Scientist: The target is phytoene synthase from Sphingomonadales, possibly just one domain of it: MQNLPREDIDCLSPPERLALAYATRRGRAAWEAFFLFERRLAETARPGREPLMIQLRLAWWRDRLAEPVERWPVSEPTLARLHAWGEHRSHLSSLVDGWEASVVGEDGGAALSSARVNAFAALAALLGETSLDDVRRAAQDLVSPSEATARSPRLSRAMRPLAVLRALAVRSAQGRPATPLADMAHVIRIGILGR

The starting binder is a nanobody, numbered sequentially along its chain and not by an antibody scheme: QVQLQESGGGLEQPGGSLRLSCATSGVISDLIFIGWYRQAPGKQRELVATFISERRTYYADFVEGRFTISRDNAKNTVYLQMNGLRPEDTAVYYCHADAWSRSRGRNVDYWGQGTQVTVSS

Modelled complex:
Amino acid sequence: MQNLPREDIDCLSPPERLALAYATRRGRAAWEAFFLFERRLAETARPGREPLMIQLRLAWWRDRLAEPVERWPVSEPTLARLHAWGEHRSHLSSLVDGWEASVVGEDGGAALSSARVNAFAALAALLGETSLDDVRRAAQDLVSPSEATARSPRLSRAMRPLAVLRALAVRSAQGRPATPLADMAHVIRIGILGR
Amino acid sequence: QVQLQESGGGLEQPGGSLRLSCATSGVISDLIFIGWYRQAPGKQRELVATFISERRTYYADFVEGRFTISRDNAKNTVYLQMNGLRPEDTAVYYCHADAWSRSRGRNVDYWGQGTQVTVSS
């Protein structure tokens, strides 16, 4: 059995690391895998890379998500973490499709935004959620924070990291002055209360 | 770090054949991509052929079935069999790998030194 590299999660952004602190013990591996996968796709598709190579690298991820996990290369750390998604990993293919549409299409990121909302819903289902409407609304606020209402959707304990991400994104879109202590206190309340 | 070393270039006549080899310092089954680019004088470097996975490949349109990429995982070597050579195939051919870089915390491209292929006109 191979050990997962610990330092992979050290590359997460500060909002992702803060949100991850609120994951349940049971859900933590799936949340880690999700954040790392999103970062890997964003790195794959970063501006300035050749469009053909971006498309080939996205096709590589699509193939990995569709094949049996026994065929995965052992040295790729994000795939190693995606074992936590099990059979639910197929739901992540829309993120790959969304990145491809953003690179070669003129959709302004619309498909990727929709794919992110669907991916959070898939993660919620993986973690045992039965009602996904609040998850989708919170995820929609995250991808379009300037259009978010002030009242956050109610999220379960398993989906607390999404509540944290939404809160940070909405606060940033409102142009509030960044004071690290005040931001931390606000996020801690969101993490404890679930909204 | 992945190190790549090309060999097998040379001078050929139109219609001739060459086989390029690329020895890698890593296990090639763990690379995301491993394959070949080329660069003619005064032109941009272009993809020729690459493995997308152990059994799935990509070939540029200009290859037109003339080149075949293959690999020997036990020897950590990838090959490009070039048949039906044309003067426009004259270029420096580079081995390329896409692999995770632990020191950079991301996937990076690795390049060999290149091997010259010249097809007389």

How does it sit?

Colleague: Every structure and outcome here is a model prediction, not an experimental finding. The binder's I32 and F33 in CDR1, with I52 and Y58 in CDR2, cover a helical patch formed by the target's L52, M53, L56, R57 and W60. Binder R56 forms a salt bridge with target D63, and binder D30 meets the loop residue S75. In CDR3, D98 and D109 pair with target R57, while W100 rests against target R40 and P77.

Scientist: What does S29D do in CDR1?

Colleague: It is predicted to be strongly deleterious. S29 only grazes target P73, yet with aspartate the model cannot place the binder reliably. Extra negative charge near a loop carrying target E76 may be unwelcome, though the contacts cannot confirm that.

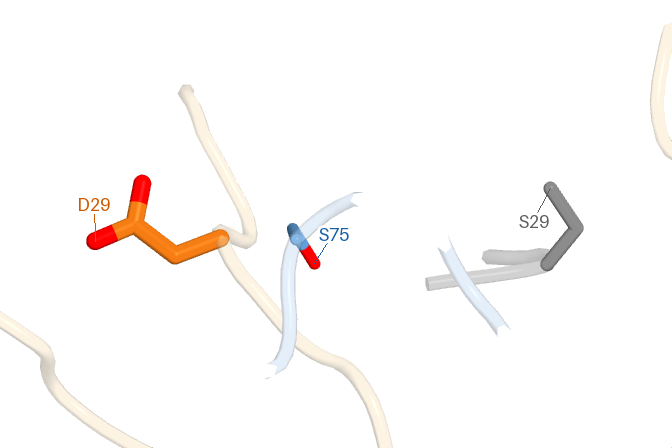
S29D near target S75, with the mutant laid onto the earlier pose, the old side chain gray, the new one orange and target residues blue. Only one of the repeated predictions is pictured each time, with dashes for its possible hydrogen bonds; the discussion ignores those that don't recur across predictions.

Scientist: And D98W in CDR3?

Colleague: It is predicted to be neutral, so the baseline stays. Tryptophan lies against target R57 in place of the salt bridge, with small gains and losses elsewhere. That charge pair seems replaceable.

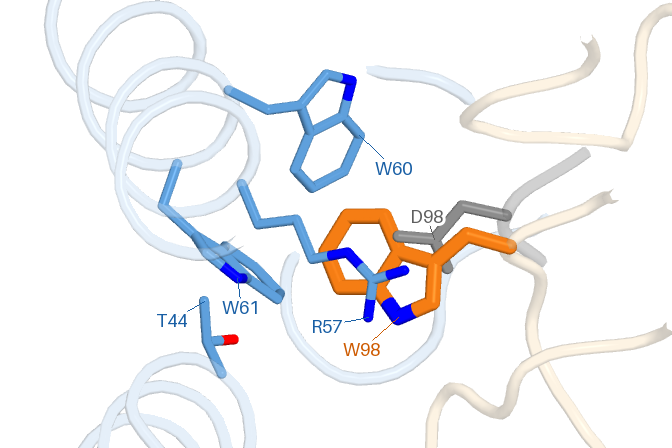
D98W with target T44, R57, W60 and W61.

Scientist: What about I32M/Y58W?

Colleague: The pair is predicted to improve binding greatly and becomes the baseline. M32 keeps isoleucine's contact and backbone hydrogen bond with target W60, and also reaches R57. W58 covers target L52 and L56, as tyrosine does. A flexible chain and a broader ring plausibly fit this largely nonpolar surface better, but neither can take the credit alone.

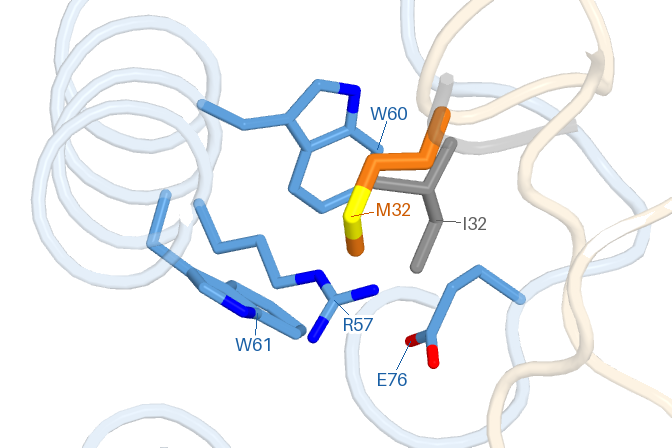
I32M with target R57, W60, W61 and E76.

Scientist: How does L31I/R55S compare with that baseline?

Colleague: It is predicted to impair binding. Position 31 in CDR1 loses a faint touch on target W60, and position 55 in CDR2 has no stable partner before or after. The contacts offer little explanation.

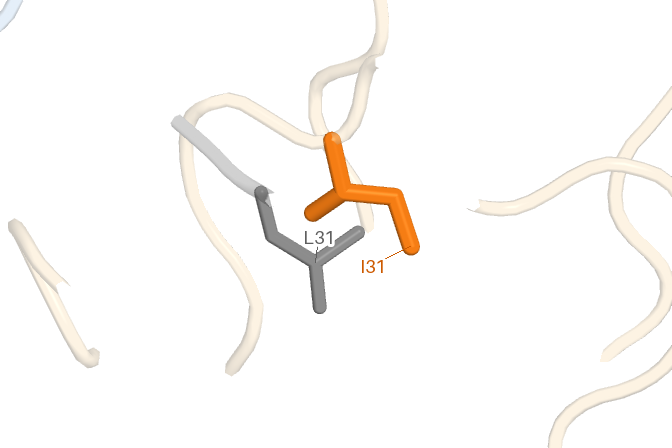
L31I, with no target residue close enough to draw.

Scientist: Take F33T/I52P.

Colleague: The predicted effect is strongly deleterious. F33 spans target M53, L56, R57 and W60, whereas threonine reaches only M53. Proline at 52 keeps L56 but loses W60. The binder shifts, and new CDR3 salt bridges apparently cannot make up for the uncovered surface.

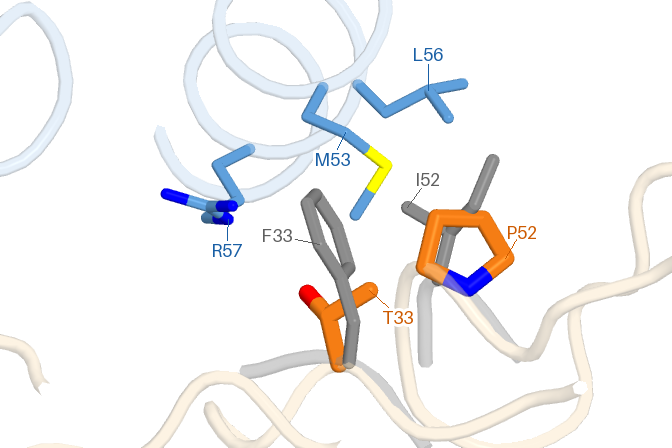
F33T/I52P with target M53, L56 and R57, the old binder laid onto the new pose.

Scientist: What happens with F33Y/R55H?

Colleague: Binding is predicted to be impaired. The pose moves and Y33 retains only target R57, while H55, like the arginine, finds no lasting partner. The added hydroxyl may suit the nonpolar patch poorly, though the substitutions are not separated.

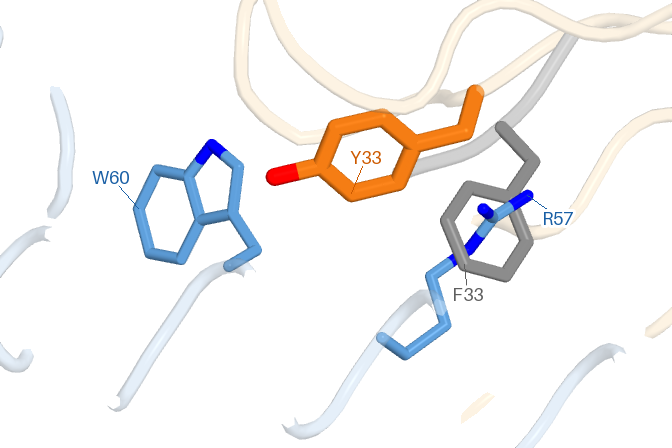
F33Y with target R57 and W60, the old binder laid onto the new pose.

Scientist: And W100L in CDR3?

Colleague: That is predicted to be neutral, and W100 stays. Leucine trades target R40 and P77 for W60, P73 and E76 as the binder repositions. A smaller hydrophobic residue can apparently find comparable contacts.

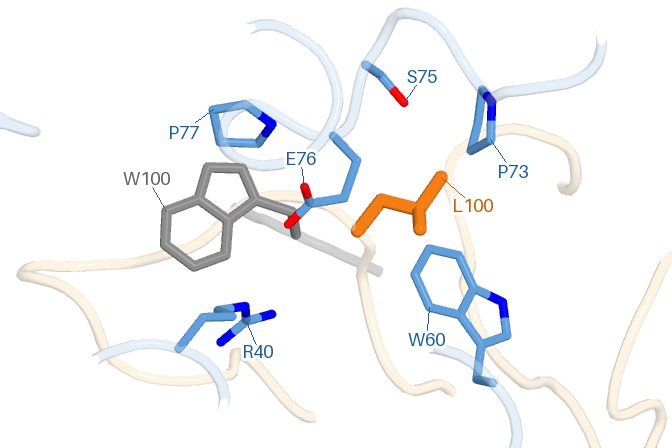
W100L with target R40, W60, P73, S75, E76 and P77.

Scientist: What does F33S do by itself?

Colleague: It is predicted to be deleterious. Serine merely brushes target R57 and gives up M53, L56 and W60. This single substitution isolates the value of F33, probably as a ring broad enough to cover the patch.

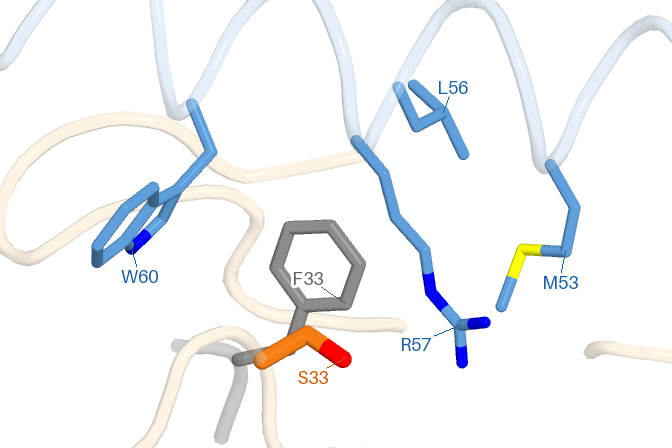
F33S with target M53, L56, R57 and W60.

Scientist: How about I52V in CDR2?

Colleague: The prediction is neutral, leaving I52 in place. Valine still contacts target L56 and W60 and adds a backbone hydrogen bond to W60, although binder F33 loses touch with that tryptophan. A slightly shorter branched chain seems sufficient.

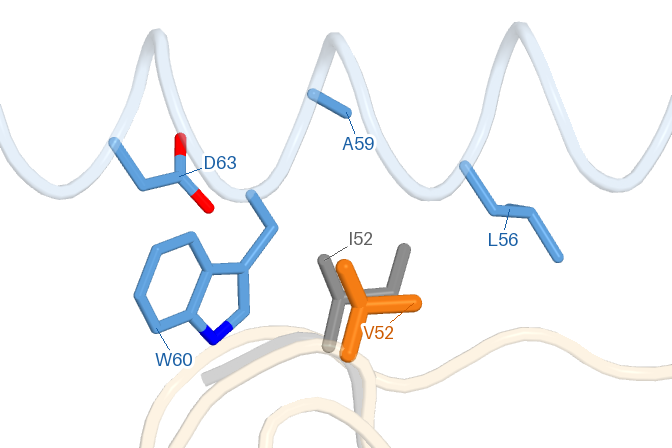
I52V with target L56, A59, W60 and D63.

Scientist: What about D98S?

Colleague: It is predicted to be beneficial and joins I32M/Y58W in the baseline. The salt bridge to target R57 fades to a light touch, while binder I52 gains target A59. Charged groups pay a price for shedding water, so the bridge may contribute little overall. A small neutral residue may also let the binder settle better.

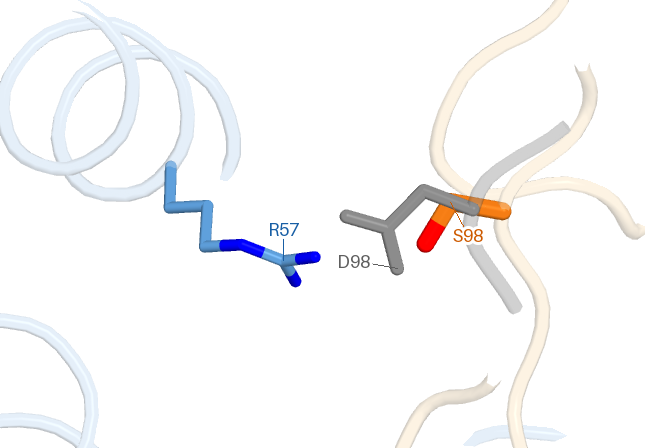
D98S with target R57.

Scientist: How does F33Y/R55Q fare on that background?

Colleague: It is predicted to impair binding severely. Y33 hydrogen-bonds to the backbone of target R57 and touches R57 and W60, but loses M53 and L56. Glutamine removes a like-charge encounter between binder R55 and target R71, without rescuing the mutant. Both Y33 mutants give up the same nonpolar contacts, which casts suspicion on tyrosine, but both also replace R55.

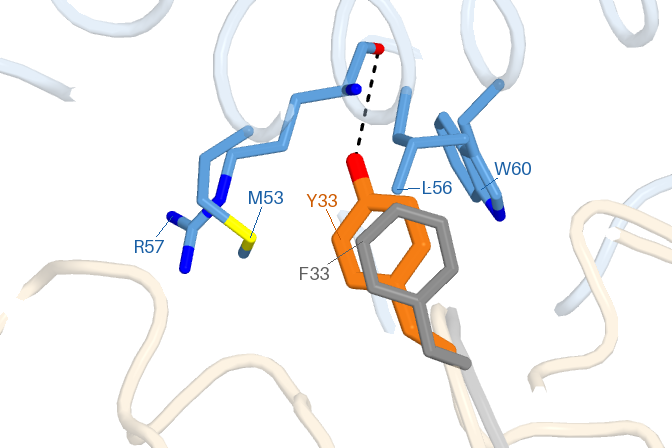
F33Y with target M53, L56, R57 and W60.

Scientist: And L31V?

Colleague: Its predicted effect is neutral, so L31 remains. Either side chain only skims target W60, which fits a peripheral position.

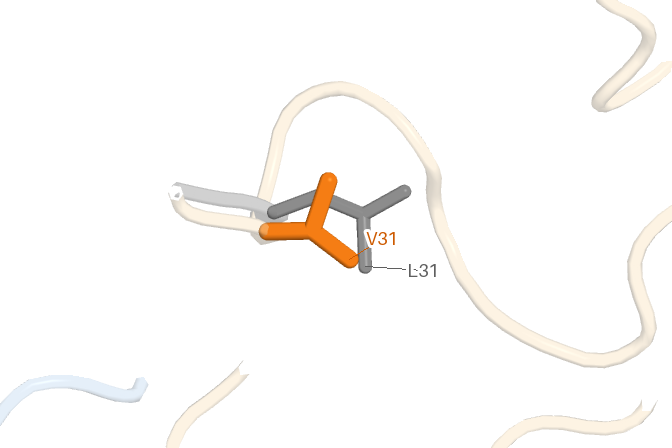
L31V, with no target residue near enough to show.

Scientist: What comes of S29T/I52Y?

Colleague: The combination is predicted to be strongly deleterious. T29 loses the slight contact with target P73. Y52 keeps target L56 and A59 but loses W60 and a backbone hydrogen bond to R64, and binder F33 also parts from W60. The ring may be too bulky here, although T29 could share the blame.

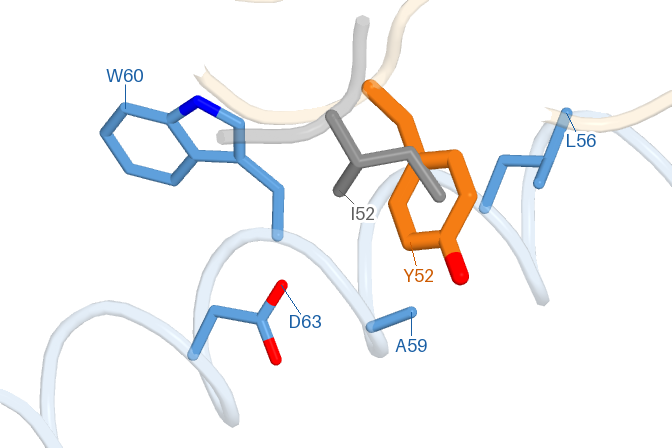
I52Y with target L56, A59, W60 and D63.

Scientist: Consider F33W/W58Y.

Colleague: This mutant is predicted to impair binding. W33 holds target M53, L56 and R57 but not W60, and Y58 meets the same leucines as W58. The cost could come from an oversized ring at 33, from undoing the earlier substitution at 58, or from both.

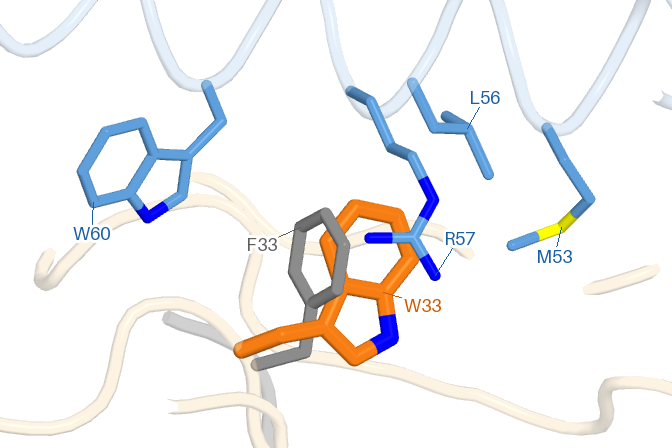
F33W with target M53, L56, R57 and W60.

Scientist: What about S98D/W100D?

Colleague: It is predicted to be highly deleterious. No dependable binding pose emerges. D98 is present in earlier, well-placed designs, so D100 is the likelier cause. It replaces a ring lying against target R40, E76 and P77 with a short acid that E76 could repel.

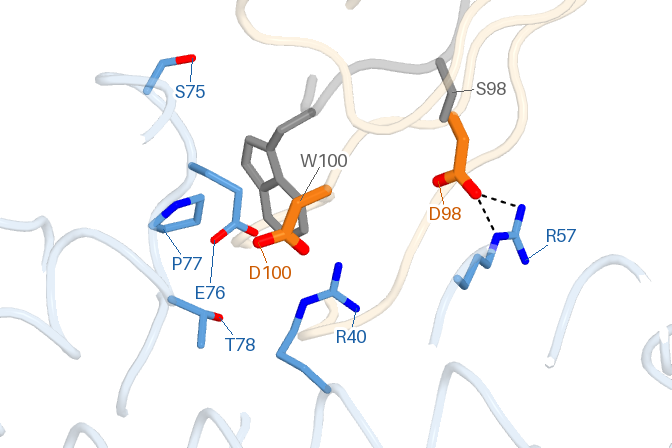
S98D/W100D with target R40, R57, S75, E76, P77 and T78.

Scientist: And D30S in CDR1?

Colleague: Binding is predicted to be greatly impaired. Serine keeps the backbone hydrogen bond to target S75 but loses aspartate's bond to the backbone of V74. Aspartate may help secure CDR1 against this loop, though that bond alone is an uncertain explanation for so large a drop.

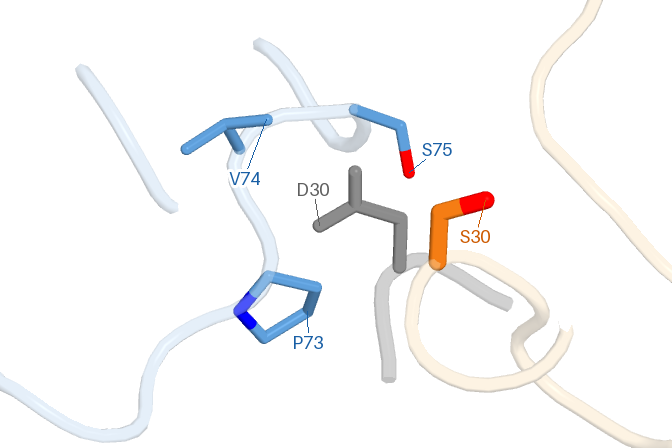
D30S with target P73, V74 and S75.

Scientist: What does D109L do in CDR3?

Colleague: It is predicted to be deleterious. In this baseline D109 has only marginal contact with target R57, as does leucine, so the contacts do not explain it. Attraction at a distance or an effect on loop shape is possible.

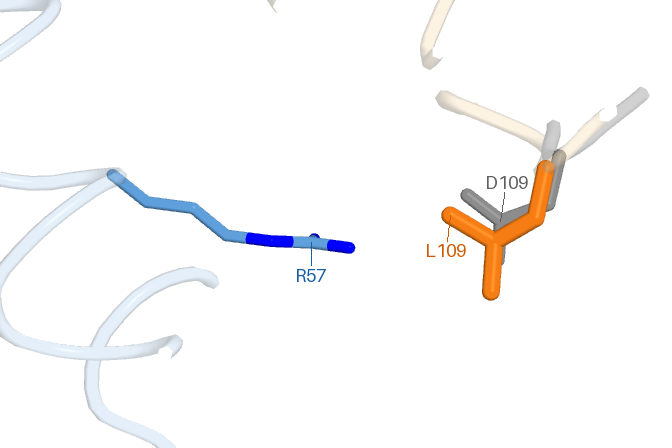
D109L with target R57.

Scientist: And S53G in CDR2?

Colleague: It is predicted to improve binding and becomes the baseline. Serine's hydrogen bond to target D63 gives way to glancing contact with W60 and R64. The D30 bond to target V74 also goes, as do the M32 backbone bond and F33 contact with W60. These losses do not explain a gain, but glycine may allow a more comfortable loop conformation.

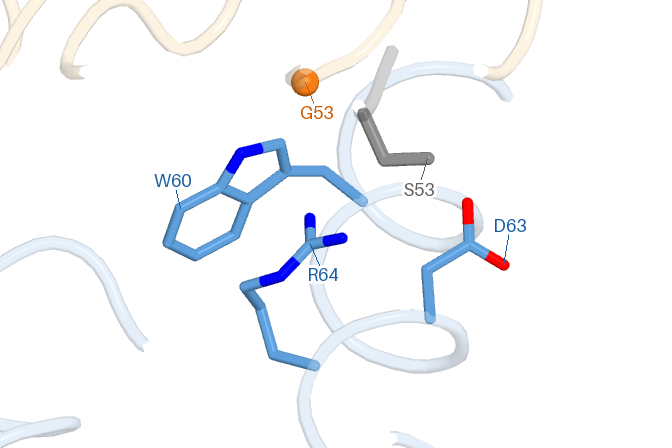
S53G with target W60, D63 and R64.

Scientist: Which design comes out best overall?

Colleague: The one carrying I32M/S53G/Y58W/D98S, which has a confidently modelled interface and is predicted to bind far better than the start: QVQLQESGGGLEQPGGSLRLSCATSGVISDLMFIGWYRQAPGKQRELVATFIGERRTWYADFVEGRFTISRDNAKNTVYLQMNGLRPEDTAVYYCHASAWSRSRGRNVDYWGQGTQVTVSS

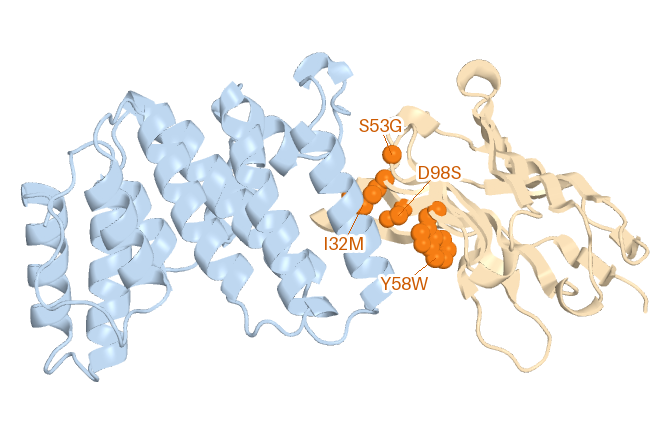
The final complex, with the target pale blue, the binder pale orange and side chains that differ from the start as orange spheres.

Scientist: So what does this target want from a binder?

Colleague: The predictions favor well-fitted hydrophobic coverage of the target's helical patch. Binder F33 covers M53, L56 and R57, and M32 meets R57 and W60. W58, favored together with M32, covers L52 and L56. Position 52 suits isoleucine or valine against L56 and W60. Around that core, binder R56 pairs with target D63, and position 100 accepts tryptophan, against R40 and P77, or leucine.

They also favor glycine at binder position 53, serine at 98, and keeping D30 and D109. They argue against aspartate at 29, probably at 100 too, and against shrinking F33. Larger rings at 33, proline or tyrosine at 52, and replacements of R55 all appear in poorer mutants, though only alongside other substitutions. Extra salt bridges or hydrogen bonds are no guarantee of better predicted binding, especially when they cost nonpolar contact.